A nanobody aimed at this site has a mixed chemical problem to solve. The surface combines strands, loops and a helix, with greasy side chains lying beside charged ones and exposed backbone. Any polar group that a binder covers gives up water and needs a new partner, while nonpolar groups have to fit the available space.

The target was a type II toxin-antitoxin system HicA family toxin from Olivibacter sp. SDN3. Every structure and binding effect below is a prediction, and none of these nanobodies was made or assayed.

Target sequence: MLPFTQNTLDKLEALFKRMGYKVRYEKGNFRTGSCMLQSSKVIVVNRFSNIEVKINSLLDLLKTIDPDTSKLDEKQKQFYYTIKQTL

Starting nanobody: QVQLQESGGGLVQAGGSLRLSCAASGRTSSLYAVGWFRQAPGKEREFVATVLWSSGLTVYADFVKGRFTLSRDNAKNMVYLQMNSLKPEDTAVYYCGANRKPGYVDAPANYDYWGQGTQVTVSS

Structure prediction before any mutation:
């Protein structure tokens, strides 16, 4: 089980960035939310969500894509496949 | 199920404004996103703007460049697209779409529910 910590969020952001996405934080209300733009490979995350909500929203997005993993290092690949296995 | 009904289209001169409305009805509580797309004759359906249903977070296609503003009226289950500084190339049928699954919001294939569309015609 992934801990809901800043370290986990940092690892998720690094994972997405290594797969070619730009992560951008934008203002929304206090509720959950994130989305992706295919045309620009941007992930948009609600700035006002707490850490657990941010992590869960990124995990939800990750399960919907089949990204290029060739540039991930070994630790990132293990992290990625562990997440995909549990989703 | 969710039903979507667009309104507010019409004929307008270049530089003018229109406000499109999308009324959402049915099982709307678990929607992920509601967005606007457009389709000109002979072209594929093109992303315009989307609002995430729960958070109110909005995203726009690059061509919008601040000309269009998306908003939501929570009490009425309405989504509005305010279109300003309209150009002839904005001429299209505008469709409201909705989906329930997180992901790409600018891909029409990810939207499960669609309205019938409303025609916007911008004359030069």
């Amino acid at each position: 089980m992934l801990p809901f910590t800043q370290n986990t969020l940092d690892k998720l952001e690094a994972l997405f960035k290594r797969m070619g996405y730009k992560v951008r934080y934008e203002k929304g209300n206090f509720r959950t939310g994130s989305c992706m733009l295919q045309s620009s490979k941007v992930i948009v995350v609600n700035r006002f969500s707490n850490i657990e909500v941010k992590i869960n929203s990124l995990l939800d997005l990750l399960k919907t894509i089949d990204p290029d993993t060739s540039k991930l290092d070994e630790k990132q690949k293990q992290f990625y496949y562990t997440i995909k296995q549990t989703l | 199920q969710v039903q979507l009904q667009e309104s507010g289209g019409g004929l307008v001169q270049a530089g003018g404004s229109l406000r499109l409305s999308c009324a959402a009805s049915g099982r709307t509580s678990s929607l992920y996103a509601v967005g606007w797309f457009r389709q000109a004759p002979g072209k594929e359906r093109e992303f315009v703007a989307t609002v995430l249903w729960s958070s109110g977070l909005t995203v726009y296609a690059d061509f919008v460049k601040g000309r269009f503003t998306l908003s939501r009226d929570n009490a009425k289950n309405m989504v509005y697209l305010q279109m300003n500084s309209l150009k002839p190339e904005d001429t299209a049928v505008y469709y409201c779409g909705a989906n329930r699954k997180p992901g790409y919001v600018d891909a029409p294939a990810n939207y499960d529910y669609w309205g019938q569309g409303t025609q916007v015609t911008v004359s030069s």

Numbering runs sequentially along each chain and follows no antibody scheme. All substitutions were in the nanobody, each set made on the running best.

## Round 1: L57I + G103L

L57I + G103L was predicted to diminish binding. In the starting design, Leu57 in CDR2 rested against the target's Glu26 and Val44, while Gly103 in CDR3 formed a backbone hydrogen bond with the target's Met36. The variant could not be placed reliably. A side chain at 103 may have crowded that close backbone approach, but the two effects could not be separated.

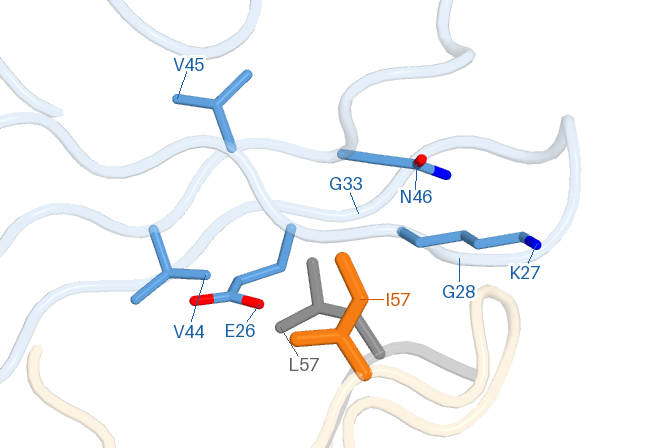
L57I near target Glu26, Val44 and Asn46, with the old side chain gray, the new one orange and target residues blue. Dashes in these pictures mark polar contacts in a single prediction; only those that persist from model to model count as bonds in the text.

## Round 2: Y32L + S55G

Predicted binding also diminished with Y32L + S55G. Tyr32 in CDR1 had hydrogen-bonded to the target's Ser34 backbone and leaned on Cys35, and Ser55 in CDR2 had bonded through its backbone to the target's Asn29. Leucine lacks tyrosine's hydroxyl and glycine loosens a loop, so either could have hurt. No dependable pose emerged, and the starting design stayed.

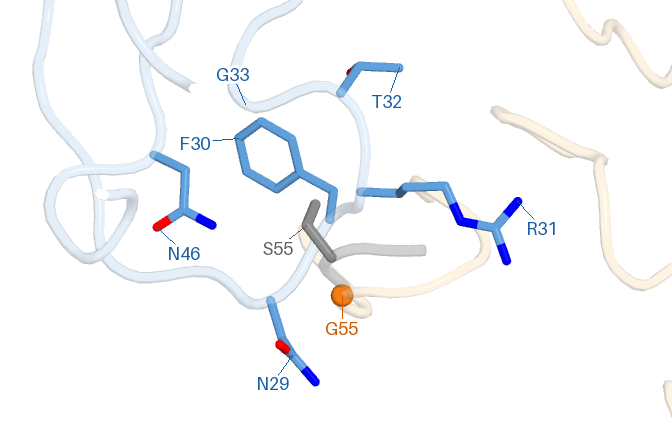
S55G beside the target stretch from Asn29 to Gly33.

## Round 3: P102L

P102L was predicted to boost binding greatly. Pro102 in CDR3 had touched only Asp60 on the target's helix, whereas leucine also reached Leu61 and Thr64. Covering more of the helix with a nonpolar side chain probably explains the gain. It came despite the nanobody's Ser55 losing a hydrogen bond to target Asn29, and its Tyr104 losing packing against target Tyr21. This became the running best.

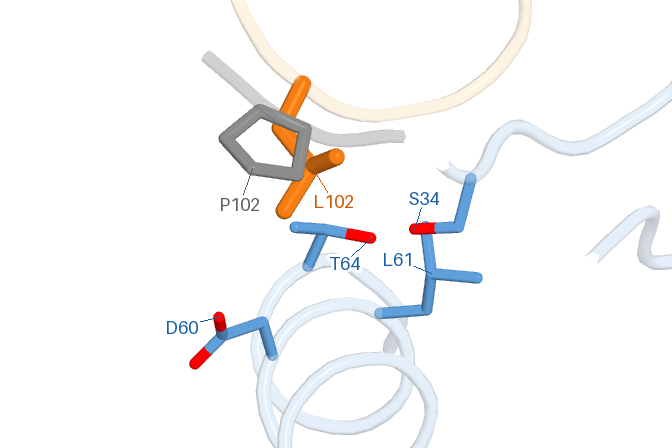
P102L with target Asp60, Leu61 and Thr64.

## Round 4: S55Y + G103W

With S55Y + G103W, predicted binding diminished sharply. Ser55 had by now been lying against the target's Arg31, and Gly103 still paired with the Met36 backbone. Two large rings replacing small residues plausibly obstructed the approach, although the complex was too uncertain to show which mattered.

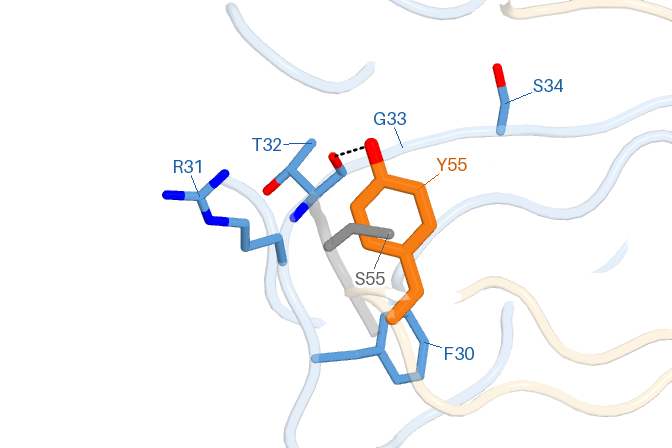
S55Y near target Phe30, Arg31 and Thr32.

## Round 5: L102V + V105F

L102V + V105F was likewise predicted to diminish binding heavily. Leu102 had covered the target's helix, and Val105 in CDR3 had sat on target Cys35 while bonding backbone to backbone with Met36. Shortening one and enlarging the other may have spoiled both fits, but there was no credible pose to inspect.

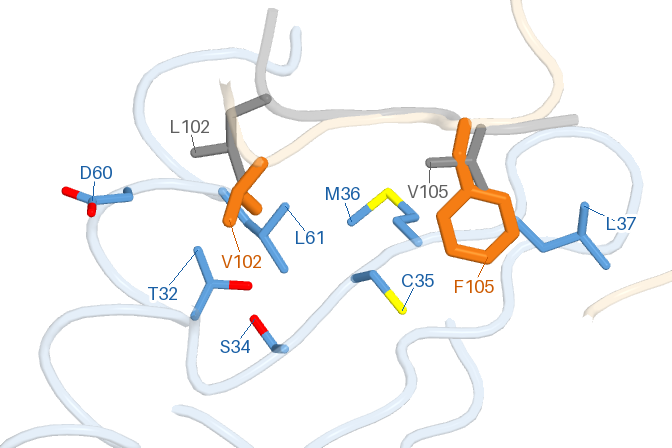
L102V + V105F with target Cys35, Met36, Asp60 and Leu61.

## Round 6: S54K + S55A

A boost in binding was predicted for S54K + S55A, both in CDR2. Ser54 had only grazed the target's Arg31, and Lys54 similarly grazed Phe30. At 55, packing on Arg31 gave way to backbone hydrogen bonds with the target's Asn29 and Phe30. That suggests a better-seated loop, though neither substitution was tried alone. Both joined Leu102 in the running best.

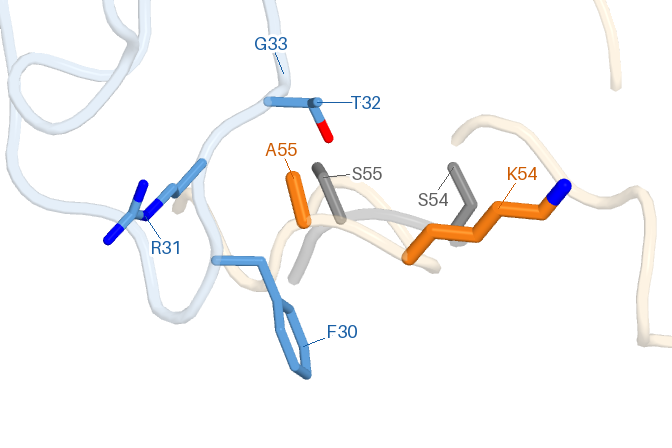
S54K + S55A alongside target Phe30, Arg31, Thr32 and Gly33.

## Round 7: L102V

On its own, L102V diminished predicted binding. Leucine had pressed against the target's Asp60, Leu61 and Thr64, but valine, one carbon shorter, merely brushed the last two. The nanobody's Ala55 also lost its bond to target Phe30. Being hydrophobic was apparently not enough at 102 without the reach.

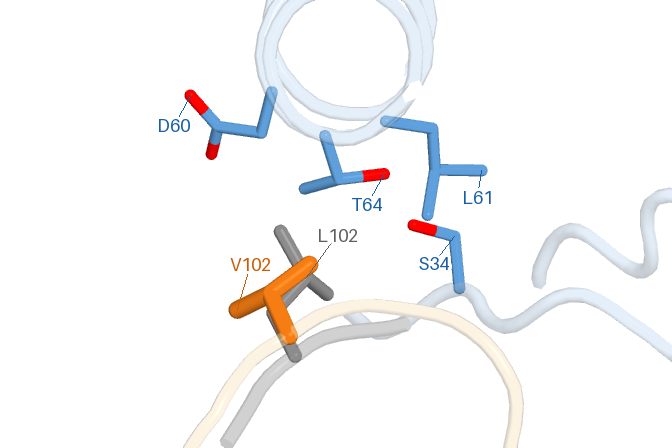
L102V facing target Asp60, Leu61 and Thr64.

## Round 8: L102K

L102K was also predicted to diminish binding. Lysine formed a salt bridge with the target's Asp60 but gave up leucine's packing on the helix. In CDR2, Ala55 lost its bond to target Asn29, and Leu57 left target Glu26 and Gly28. Charged groups are costly to pull from water, so the ion pair probably could not repay the lost nonpolar contact.

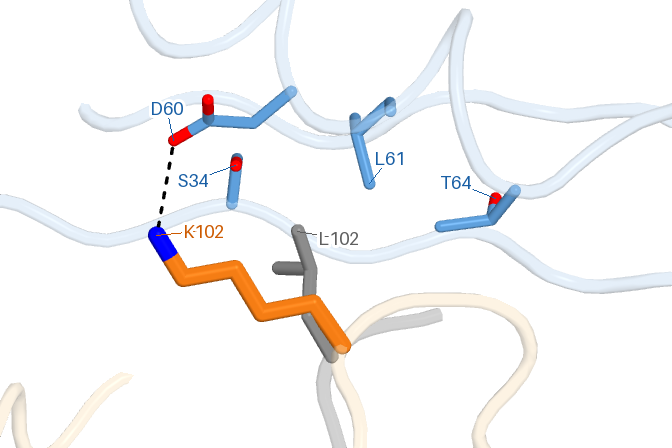
L102K among target Ser34, Asp60, Leu61 and Thr64.

## Round 9: L52F

Binding was predicted to diminish steeply with L52F. Leu52 in CDR2 had lain across the target's Gly33, Ser34 and Cys35, and the phenylalanine variant had no trustworthy pose. A rigid ring may have been too bulky so close to the target's backbone.

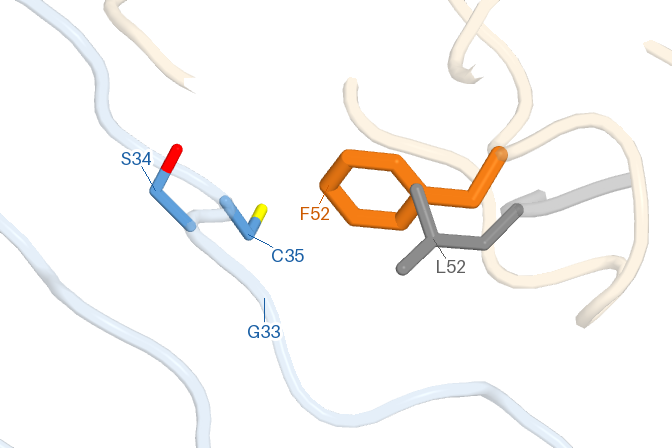
L52F next to target Gly33, Ser34 and Cys35.

## Round 10: L57G

L57G greatly diminished predicted binding. Leu57 had contacted the target's Glu26, Gly28 and Val44, and glycine left no side chain to do so. The binding mode became uncertain, possibly through both lost packing and a floppier CDR2.

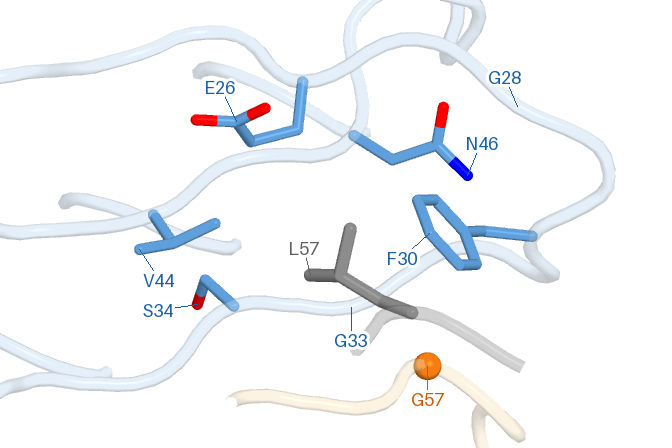
L57G with nearby target residues including Glu26, Gly28 and Val44.

## Round 11: L57W

L57W, too, was predicted to diminish binding by a wide margin. Tryptophan kept the target's Gly28 and Val44, dropped Glu26, and added Gly33, Val45 and Asn46. The nanobody's Val59 gained target Leu37, but its framework Phe47 lost that residue, Leu52 left target Gly33, and Ala55 lost its bond to target Phe30. The ring seems to have gained contacts by unsettling its neighbors. Together with the glycine result, this pointed to a medium-sized side chain at 57.

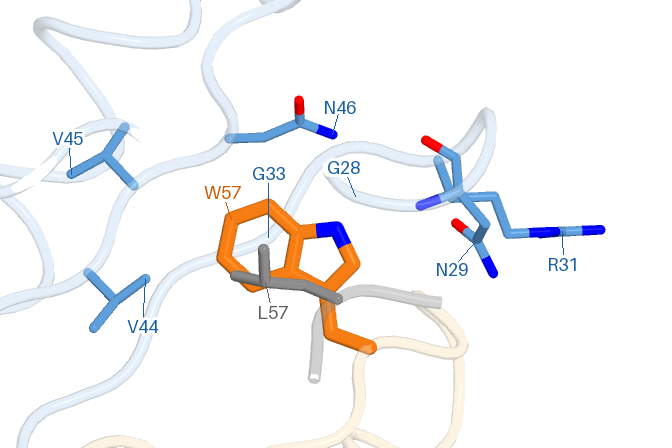
L57W amid target Gly28, Gly33, Val44, Val45 and Asn46.

## Round 12: Y104S

For Y104S, the prediction was diminished binding. Tyr104 in CDR3 had hydrogen-bonded to the target's Tyr21 and nestled against Met36, Leu37, Gln38 and Ile65. Serine only skimmed Met36 and Gln38, and the nanobody's Leu102 lost target Thr64. Its hydroxyl presumably sat too near the backbone to stand in for tyrosine's, with no ring to fill the gap.

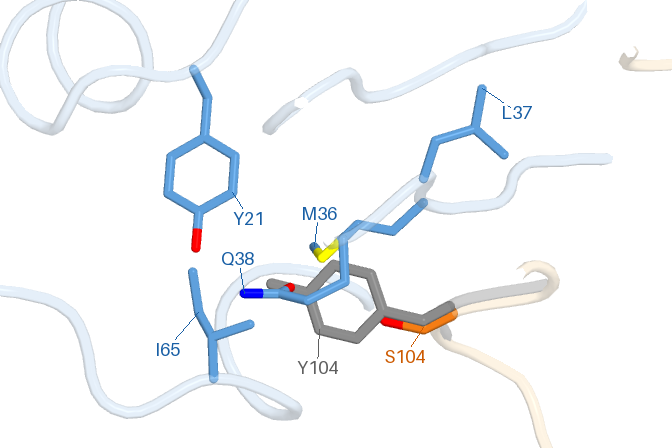
Y104S with target Tyr21, Met36, Leu37, Gln38 and Ile65.

## Round 13: Y104V

Y104V was predicted to diminish binding severely. Valine retained packing on the target's Met36 and Gln38 but missed Tyr21, Leu37 and Ile65, and the nanobody's Ala55 lost its bond to target Phe30. Both replacements suggested that this spot needs tyrosine's size and reach. The contacts did not explain why valine fared worse than serine.

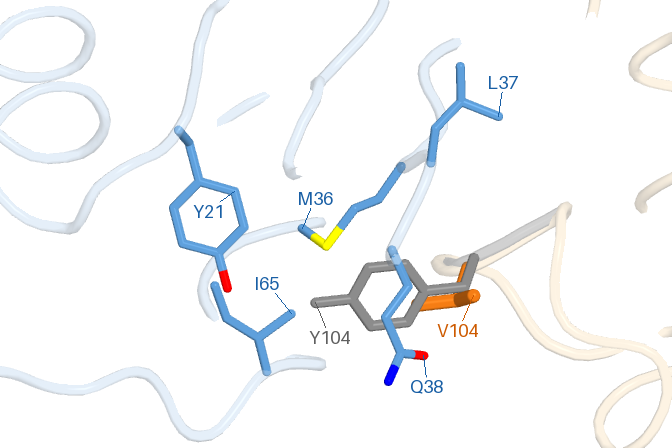
Y104V surrounded by target Tyr21, Met36, Leu37, Gln38 and Ile65.

## Round 14: G56L

G56L left predicted binding essentially unchanged. Gly56 in CDR2 had made only glancing contact with the target's Gly28 and Asn29, while leucine settled onto Asn29 and Phe30. Meanwhile the nanobody's Ala55 lost its bond to target Phe30, and its Leu57 lost target Gly28. Gains and losses may have canceled, and glycine was kept.

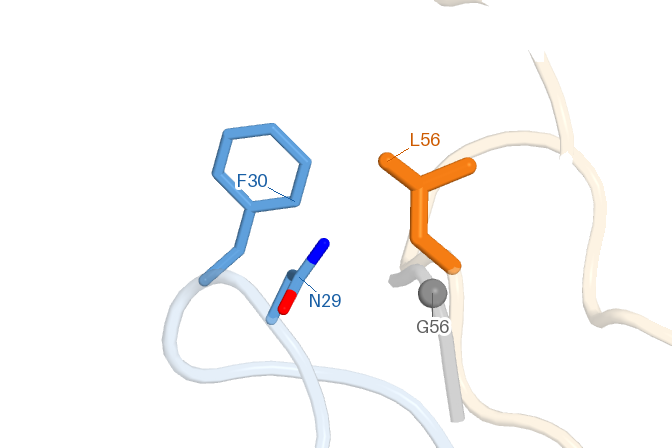
G56L beside target Asn29 and Phe30.

## Round 15: G56D + L102V

Predicted binding diminished drastically with G56D + L102V. Asp56 packed against the target's Asn29 and hydrogen-bonded to it, but Val102 held only Asp60 of leucine's helix contacts. The nanobody's Val59 also traded target Cys35 for Leu37. The drop exceeded that of L102V alone, so aspartate probably added a cost in this combination, perhaps from partly burying its charge.

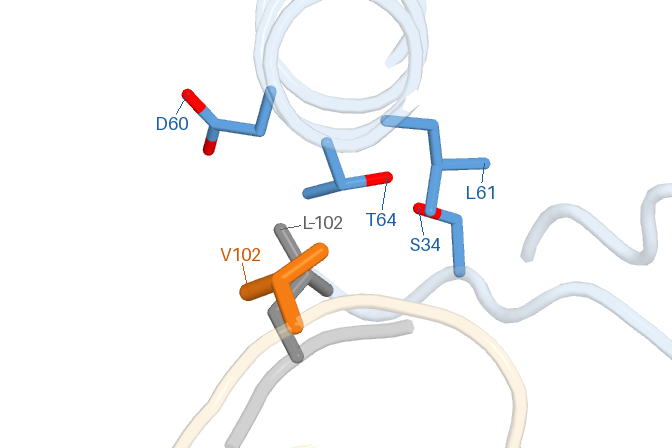
The L102V substitution near target Asp60, Leu61 and Thr64.

## Round 16: L52T

L52T was predicted to boost binding. Threonine kept only Cys35 of leucine's target contacts, and the nanobody's Leu57 took over Gly33 and Ser34, while its Tyr32 regained packing on Cys35. Ala55 lost its bond to target Phe30, and Leu57 and Val59 let go of target Gly28 and Val44, respectively. A smaller residue at 52 may have let its neighbors settle closer, which would also fit the poor result with phenylalanine. This became the running best.

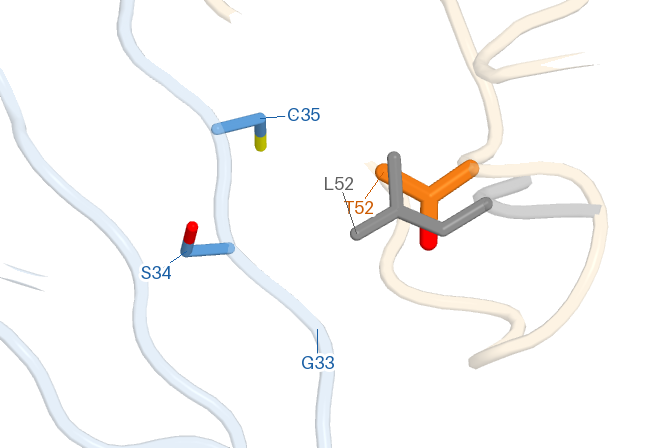
L52T against target Gly33, Ser34 and Cys35.

## The overall best and what the predictions favor

The best design carried L52T + S54K + S55A + P102L. It had a confidently modelled interface and was predicted to bind far better than the starting nanobody.

Final nanobody: QVQLQESGGGLVQAGGSLRLSCAASGRTSSLYAVGWFRQAPGKEREFVATVTWKAGLTVYADFVKGRFTLSRDNAKNMVYLQMNSLKPEDTAVYYCGANRKLGYVDAPANYDYWGQGTQVTVSS

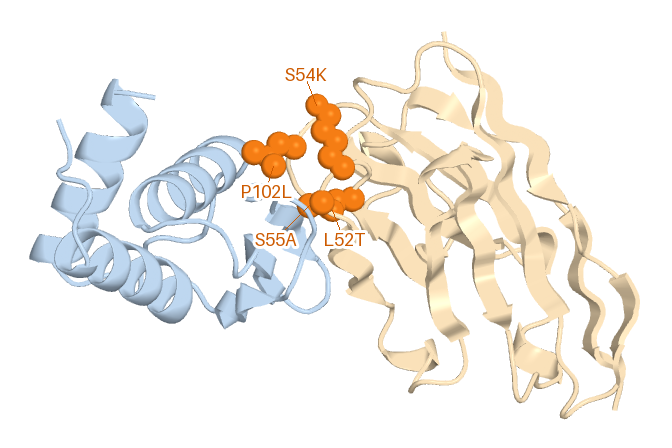
The whole final complex, with the target pale blue, the nanobody pale orange and side chains that differ from the start as orange spheres.

In CDR3, the predictions favored leucine at 102, nonpolar and long enough to cover the target's Asp60, Leu61 and Thr64. They favored tyrosine at 104, reaching target Tyr21 while packing from Met36 to Gln38 and on Ile65. Gly103 and Val105 paired with the target's Met36 backbone, and both were enlarged only in double substitutions that fared poorly. Asp106, never varied, hydrogen-bonded to target Gln38 and Ser39.

In CDR2, compact threonine was preferred at 52, over the target's Cys35, and medium-sized leucine at 57, over Val44 and its surroundings. Ala55, introduced together with Lys54, bonded to the target's Asn29 backbone. The nanobody's Tyr32, Phe47 and Val59 completed the contact along the target's strand from Ser34 to Leu37.

The predictions argued against the large rings tried at 52 and 57, against glycine at 57, against shortening 102 or 104, and against trading the helix packing for a salt bridge. An added contact was a poor guide by itself, and what seemed to count was a side chain that filled its space while leaving its neighbors well seated.